Minibinder mutations at a carbamoyl-phosphate synthase domain

An arginine on a strand, followed by two serines and a glycine, is the most distinctive residue of this site on the carbamoyl-phosphate synthase domain-containing protein of Actinotignum urinale. The binder is a helical protein of 67 residues. Every structure and binding outcome here is predicted, and none is measured.

Target: MMPVDTALLILEDGTIFHGTPYAQRGRSSGVLCGTTAAFGYQELLTSQDVTGKIVLFTTPHIGNTGVLDLGEDSQYTAAGVIIRDPIARGSHYQKTGELEEALKNAGVVGIQQVDTRAIMRKIRDTPQTATILSGEDAHNYLVVHS

Starting binder: SEIASMIRILERALDAEDPEERARILEQFRSSHDPNYARQFAAAPDNKEAQRAMIRALKQEERILSQ

The two are predicted to dock like this:
Amino acid sequence: MMPVDTALLILEDGTIFHGTPYAQRGRSSGVLCGTTAAFGYQELLTSQDVTGKIVLFTTPHIGNTGVLDLGEDSQYTAAGVIIRDPIARGSHYQKTGELEEALKNAGVVGIQQVDTRAIMRKIRDTPQTATILSGEDAHNYLVVHS
Amino acid sequence: SEIASMIRILERALDAEDPEERARILEQFRSSHDPNYARQFAAAPDNKEAQRAMIRALKQEERILSQ
């Protein structure tokens, strides 16, 4: 089998969603919170409202306007990020970087290529804590639980 | 385990009443544990509700990995 870079989102009720790594590989856990924001995602991901939460974007294409450098008193607060089809290169002329690279440099763990609509349906009525396992952590989990 | 160690240190920080002691515990955590959790905690140093939620999330992570 060709090595496939793998990520898992595991809900506290045991449901598992499969995707691929986005941003930083590793482990992160937090309460899932959904958002319909299509732009302003950098402001959200650095907001105190998402500190320690895994942010689920219901808009599939996030990253279109890139990112700006953060000020000295700003940092990414989100525990993790879930985007179905992130945009690799934004088109905004004032951007100073791309979303994925900024999140990776900040150590934010993420998952992409996952059915974000299905995830939203699972958590709509009952907020849940979830865990992202990405890369080697996902592989190790699958080996143990195969 | 690494996760259990993080939980213990964060619980000590949450229970510390002396701000200087809490800062010392968190600095030790930041320098020796997963930077992602340290970053999140540093973003909300006085938000005990968020800190308790982070501890609950780590406990769930431990359950997932140990099952």

Binder helix 3 initially faces target loops around Q48, T77 and A106, while helix 4 crosses the strands bearing R27, S29 and T131. Each trial mutates the incumbent, the best design so far, which changes only when a variant outperforms it.

Trial 1 checks R39L, A43G and L65F in silico, and the set looks like a large downgrade. In helix 3, R39 originally hydrogen-bonds to the backbone of target Y76, A78 and A106, which a leucine side chain cannot do. A43 rests against target Q75 and T77, and L65 against L133. The variant cannot be placed reliably, and the mutations' effects are inseparable.

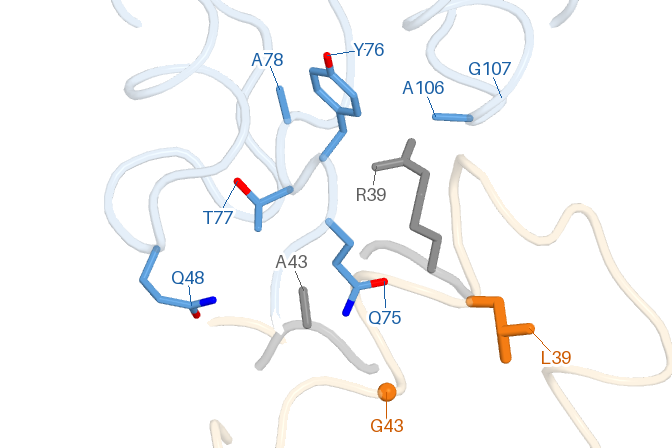
R39L and A43G overlaid on the earlier pose near target Y76, T77 and A106, with old side chains gray, new ones orange and target residues blue. The close-ups each come from a single predicted structure, whose polar contacts are dashed; the text counts only contacts that most of the models share.

In trial 2, A57S renders the binder neither more nor less potent in prediction. Serine touches target S29 from helix 4 just as alanine does, and its hydroxyl finds no new partner. Alanine stays.

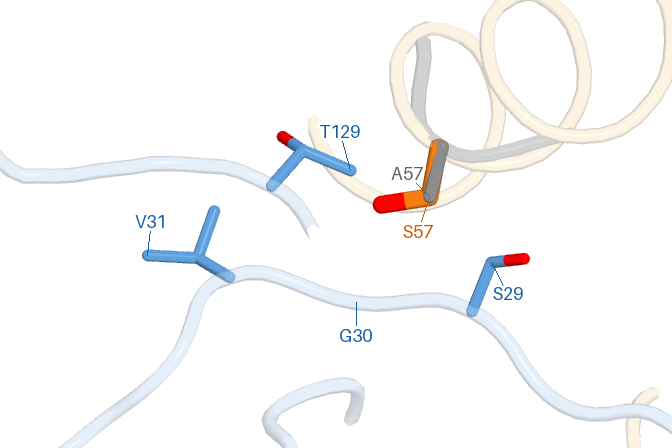
A57S beside target S29 and G30.

In trial 3, predicted affinity for the R39L, Q60R and I64Y variant falls steeply. R39 is again removed, while larger residues replace Q60, against target E12 and T129, and I64, against I10 and Y141. With no dependable binding geometry, any pairing of R60 with E12 remains unknown.

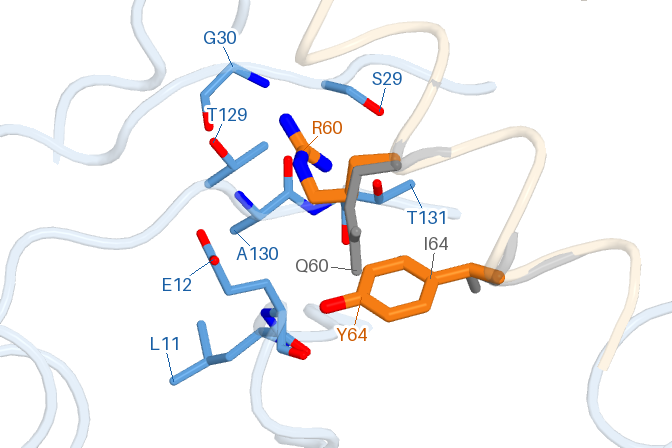
Q60R and I64Y overlaid on the earlier pose near target E12, T129 and T131.

Trial 4, A57V, is a probable impairment. Valine reaches beyond target S29 to G30 and T129, but hydrogen bonds from binder N36 to S28, Y37 to S29 and A43 to Q48 disappear. The branched side chain may push the binder away from its other partners.

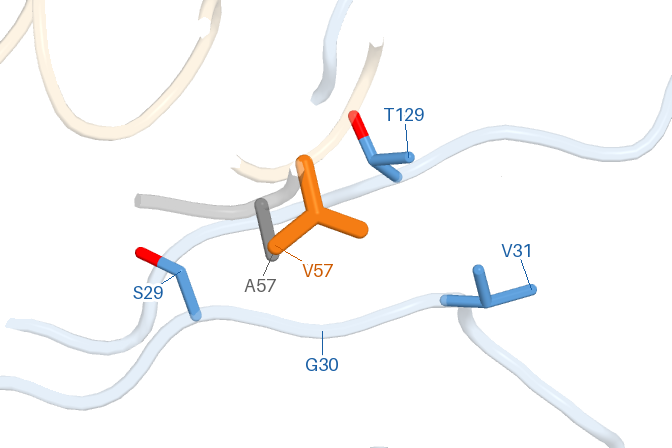
A57V with target S29, G30 and T129.

Against the incumbent, the N36K, A57Y and L65V variant of trial 5 loses heavily on predicted affinity. It replaces the hydrogen-bond partner of target S28, sets a ring beside S29 and shortens the side chain against L133. No credible complex emerges. Crowding at position 57 is plausible but not isolated.

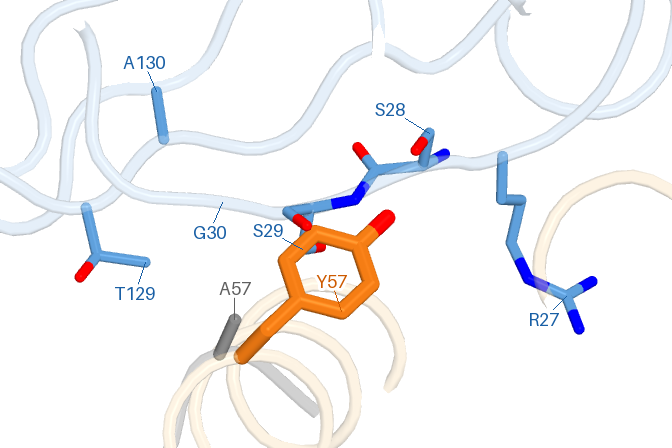
A57Y overlaid on the earlier pose near target S29, G30 and T129.

Benchmarked against the incumbent, trial 6 (R39Y, A57G and Q67N) ranks far lower for predicted binding, and its placement is uncertain. Tyrosine lacks arginine's array of hydrogen-bond donors, and glycine removes the methyl against target S29 and tends to weaken helices. Terminal Q67 originally binds target H145 through its backbone.

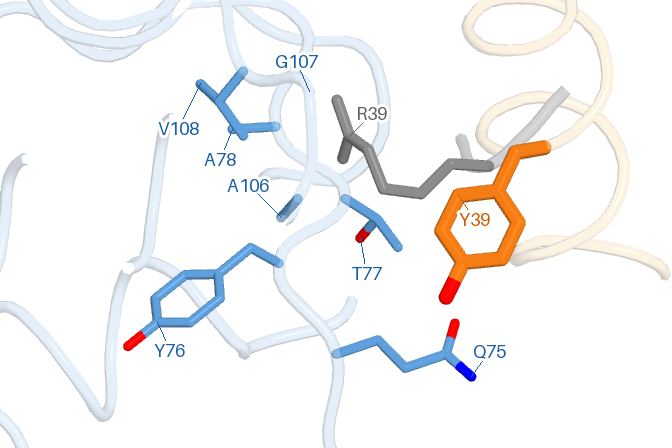
R39Y near target Y76, A78 and A106.

Trial 7 checks R39E in silico, and it looks like a major downgrade. Glutamate keeps no stable target contact, and the hydrogen bonds of binder N36 and Y37 also vanish, although A57 now touches target G30. The target loops probably offer carbonyl oxygens, which suit arginine's donors and repel a carboxylate. Losing R39 may therefore also contribute to trials 1, 3 and 6.

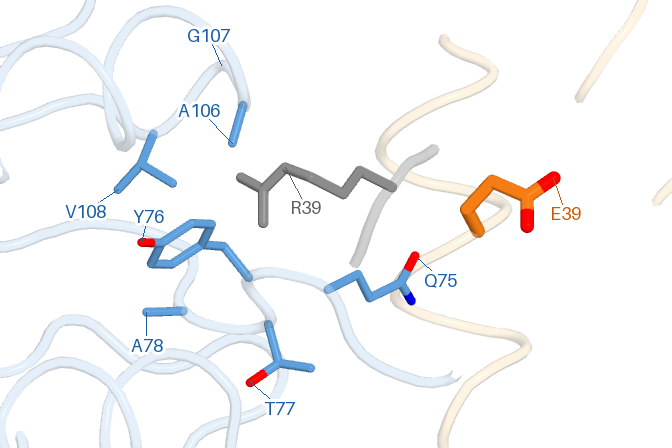
R39E near target Y76, A78 and A106.

In trial 8, Q67M leaves the modelled binder about equally potent. Either residue hydrogen-bonds to target H145 through its own backbone, which probably makes the side chain unimportant. The starting design remains the incumbent.

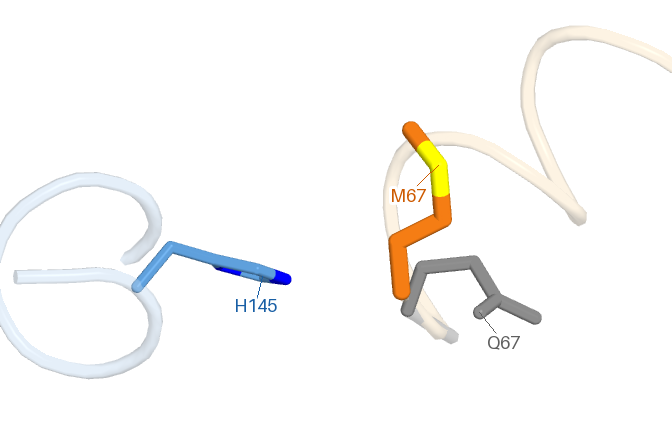
Q67M beside target H145.

In trial 9, predicted affinity for the E61M variant goes up, and M61 is carried forward. This helix 4 position gives up a salt bridge with target R27 and a hydrogen bond to S29, but methionine lies across R27, S28, S29 and T131. Binder I3 now touches R27, and the A57 backbone bonds to S29. Binder N36 trades target S28 for G107, R39 loses its bond to A78, and A43 leaves Q75. A flexible nonpolar chain may cover this strand surface without the cost of burying a charge.

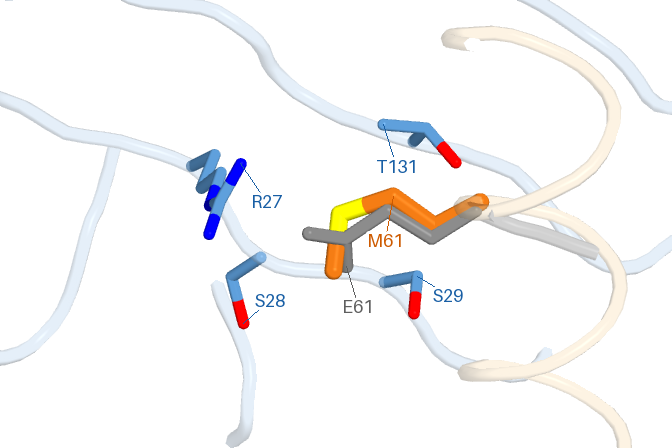
E61M with target R27, S28, S29 and T131.

Trial 10 repeats A57V alongside M61, a probable severe impairment. Alanine now sits against target S29 and G30, with its backbone bonded to S29, whereas the valine variant has no trustworthy placement. The closer fit may leave even less room than in trial 4.

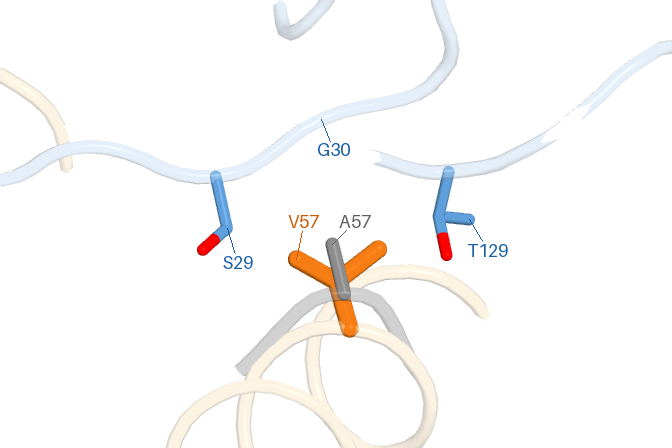
A57V near target S29, G30 and T129.

Against the incumbent, the Q40N variant of trial 11 wins on predicted affinity and is retained. In helix 3, glutamine only leans on target T77 and A79. Asparagine gives up A79, keeps T77 and adds a hydrogen bond to the T77 backbone. One methylene fewer appears to set the amide at a better distance.

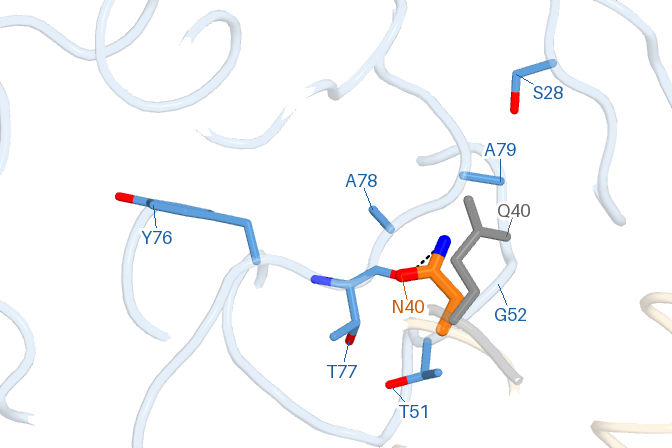
Q40N near target T77 and A79.

Trial 12 (E2Y, A53Y and L65A) ranks far below the incumbent for predicted binding. It removes the helix 1 salt bridge to target R27, enlarges an alanine that only grazes V31, and truncates the leucine against R27 and L133. The complex is too uncertain to show which matters most.

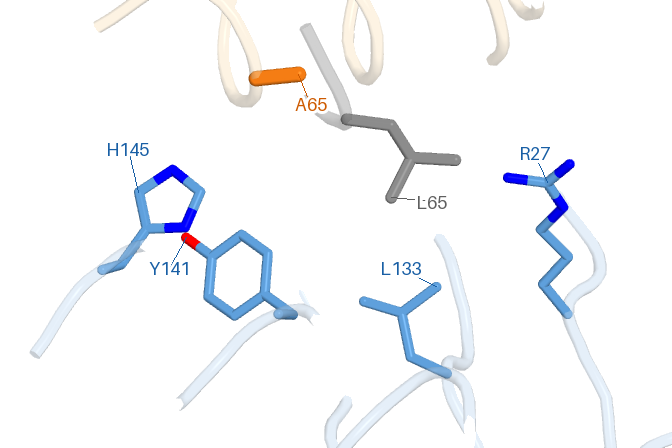
L65A near target R27 and L133.

Trial 13 checks A57D in silico, and it looks like a steep downgrade. A carboxylate replaces the methyl against target S29 and G30, and no reliable arrangement results. Both added bulk and a poorly solvated charge could contribute.

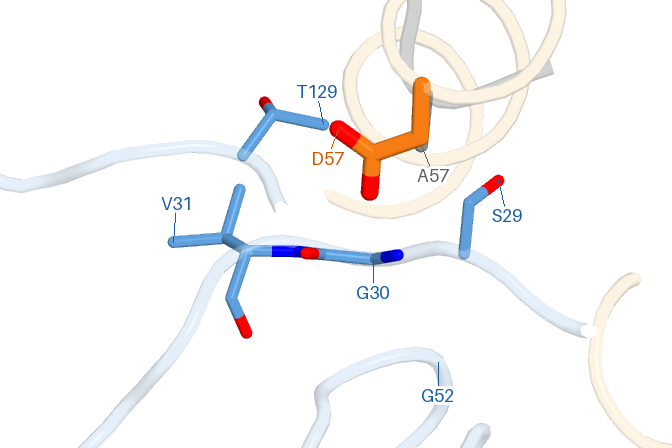
A57D overlaid on the earlier pose near target S29 and G30.

In trial 14, D34E, N36Q and I64V together render the binder more potent in prediction, and all are carried forward. In a binder loop, D34 has no lasting target contact, but the longer E34 forms a salt bridge with R27. Q36 retains the hydrogen bond to the target G107 backbone, and V64 still meets I10 and Y141. Binder Y37 shifts its bond from the S29 backbone to that of R27, while R39 leaves T77 and A57 leaves G30. The salt bridge is a plausible source of the gain, but no variant isolates it.

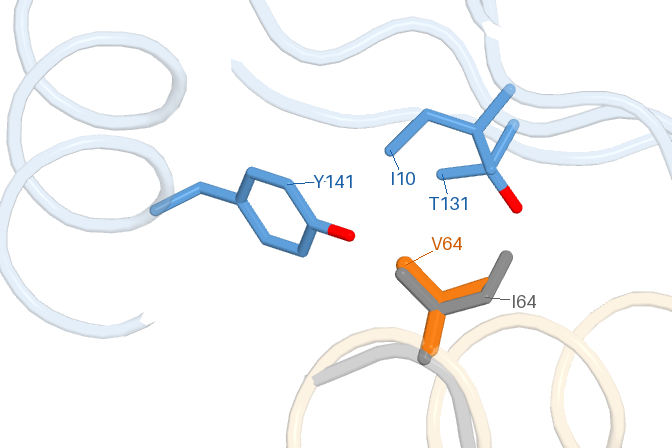
I64V with target I10, T131 and Y141.

In trial 15, predicted affinity for the N40K, A43S and L65V variant drops sharply, and the binder shifts position. K40 bonds to the target backbone at A78 instead of T77, S43 loses alanine's contacts with Q48 and T77, and V65 leaves L133 and merely brushes R27. Binder Q60 gains a bond to the I10 backbone, but E2, Q36 and Y37 lose their polar links. No single mutation can be blamed.

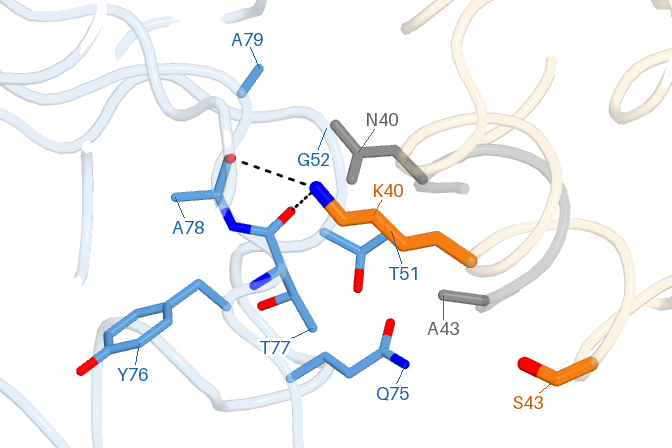
N40K and A43S near target T77 and A78.

Trial 16, A57I, is a probable large impairment. Alanine fits against target S29 and bonds to it through the backbone, while the isoleucine variant cannot be positioned with confidence. As with valine, the branched side chain seems too large.

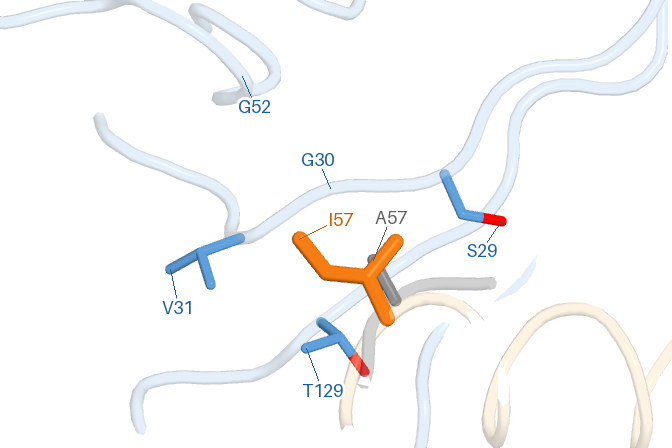
A57I overlaid on the earlier pose near target S29 and G30.

Against the incumbent, trial 17 (Y37A, F41Y and M54I) loses by a wide margin on predicted affinity. A37 lacks tyrosine's hydrogen bond to the target R27 backbone, and I54 only skims G52, where methionine covers T51 and G52. Position 41 makes no persistent target contact as either residue. Binder Q36 moves from G107 to S28, A78 and A79, and the E2 salt bridge breaks. The individual effects remain unresolved.

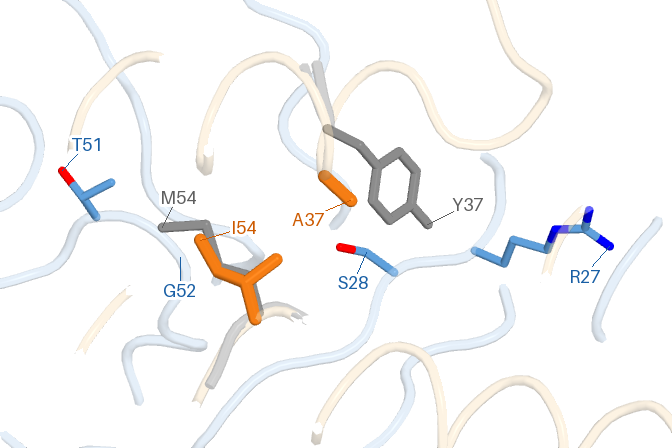
Y37A and M54I near target R27, T51 and G52.

The best design overall is that of trial 14, carrying D34E, N36Q, Q40N, E61M and I64V. It is predicted to bind far better than the starting design, with a confidently modelled interface.

Final binder: SEIASMIRILERALDAEDPEERARILEQFRSSHEPQYARNFAAAPDNKEAQRAMIRALKQMERVLSQ

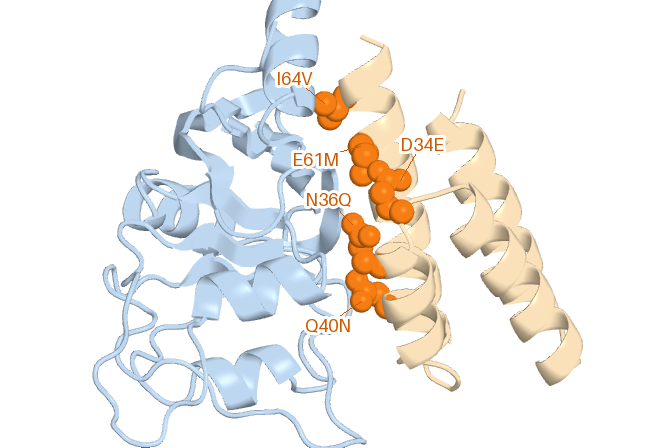
The final complex, with the target pale blue, the binder pale orange and side chains that differ from the start as orange spheres.

The predictions favor hydrogen-bond donors facing the backbone of the target's loops: arginine at binder position 39 for Y76 and A106, and asparagine at 40 for T77. Along the strand from target R27 to G30, they favor methionine over glutamate at 61 and a small residue, alanine or serine, at 57. Acidic E2 and E34 pair with target R27, although neither is tested alone.

The support is less direct for binder Q36 and Y37 as backbone partners, A43 against target T77, M54 over T51 and G52, and aliphatic side chains at 64 and 65 against I10, Y141 and L133. Position 67 accepts glutamine or methionine. Above all, the predictions favor keeping R39 and avoiding branched, bulky or acidic residues at 57.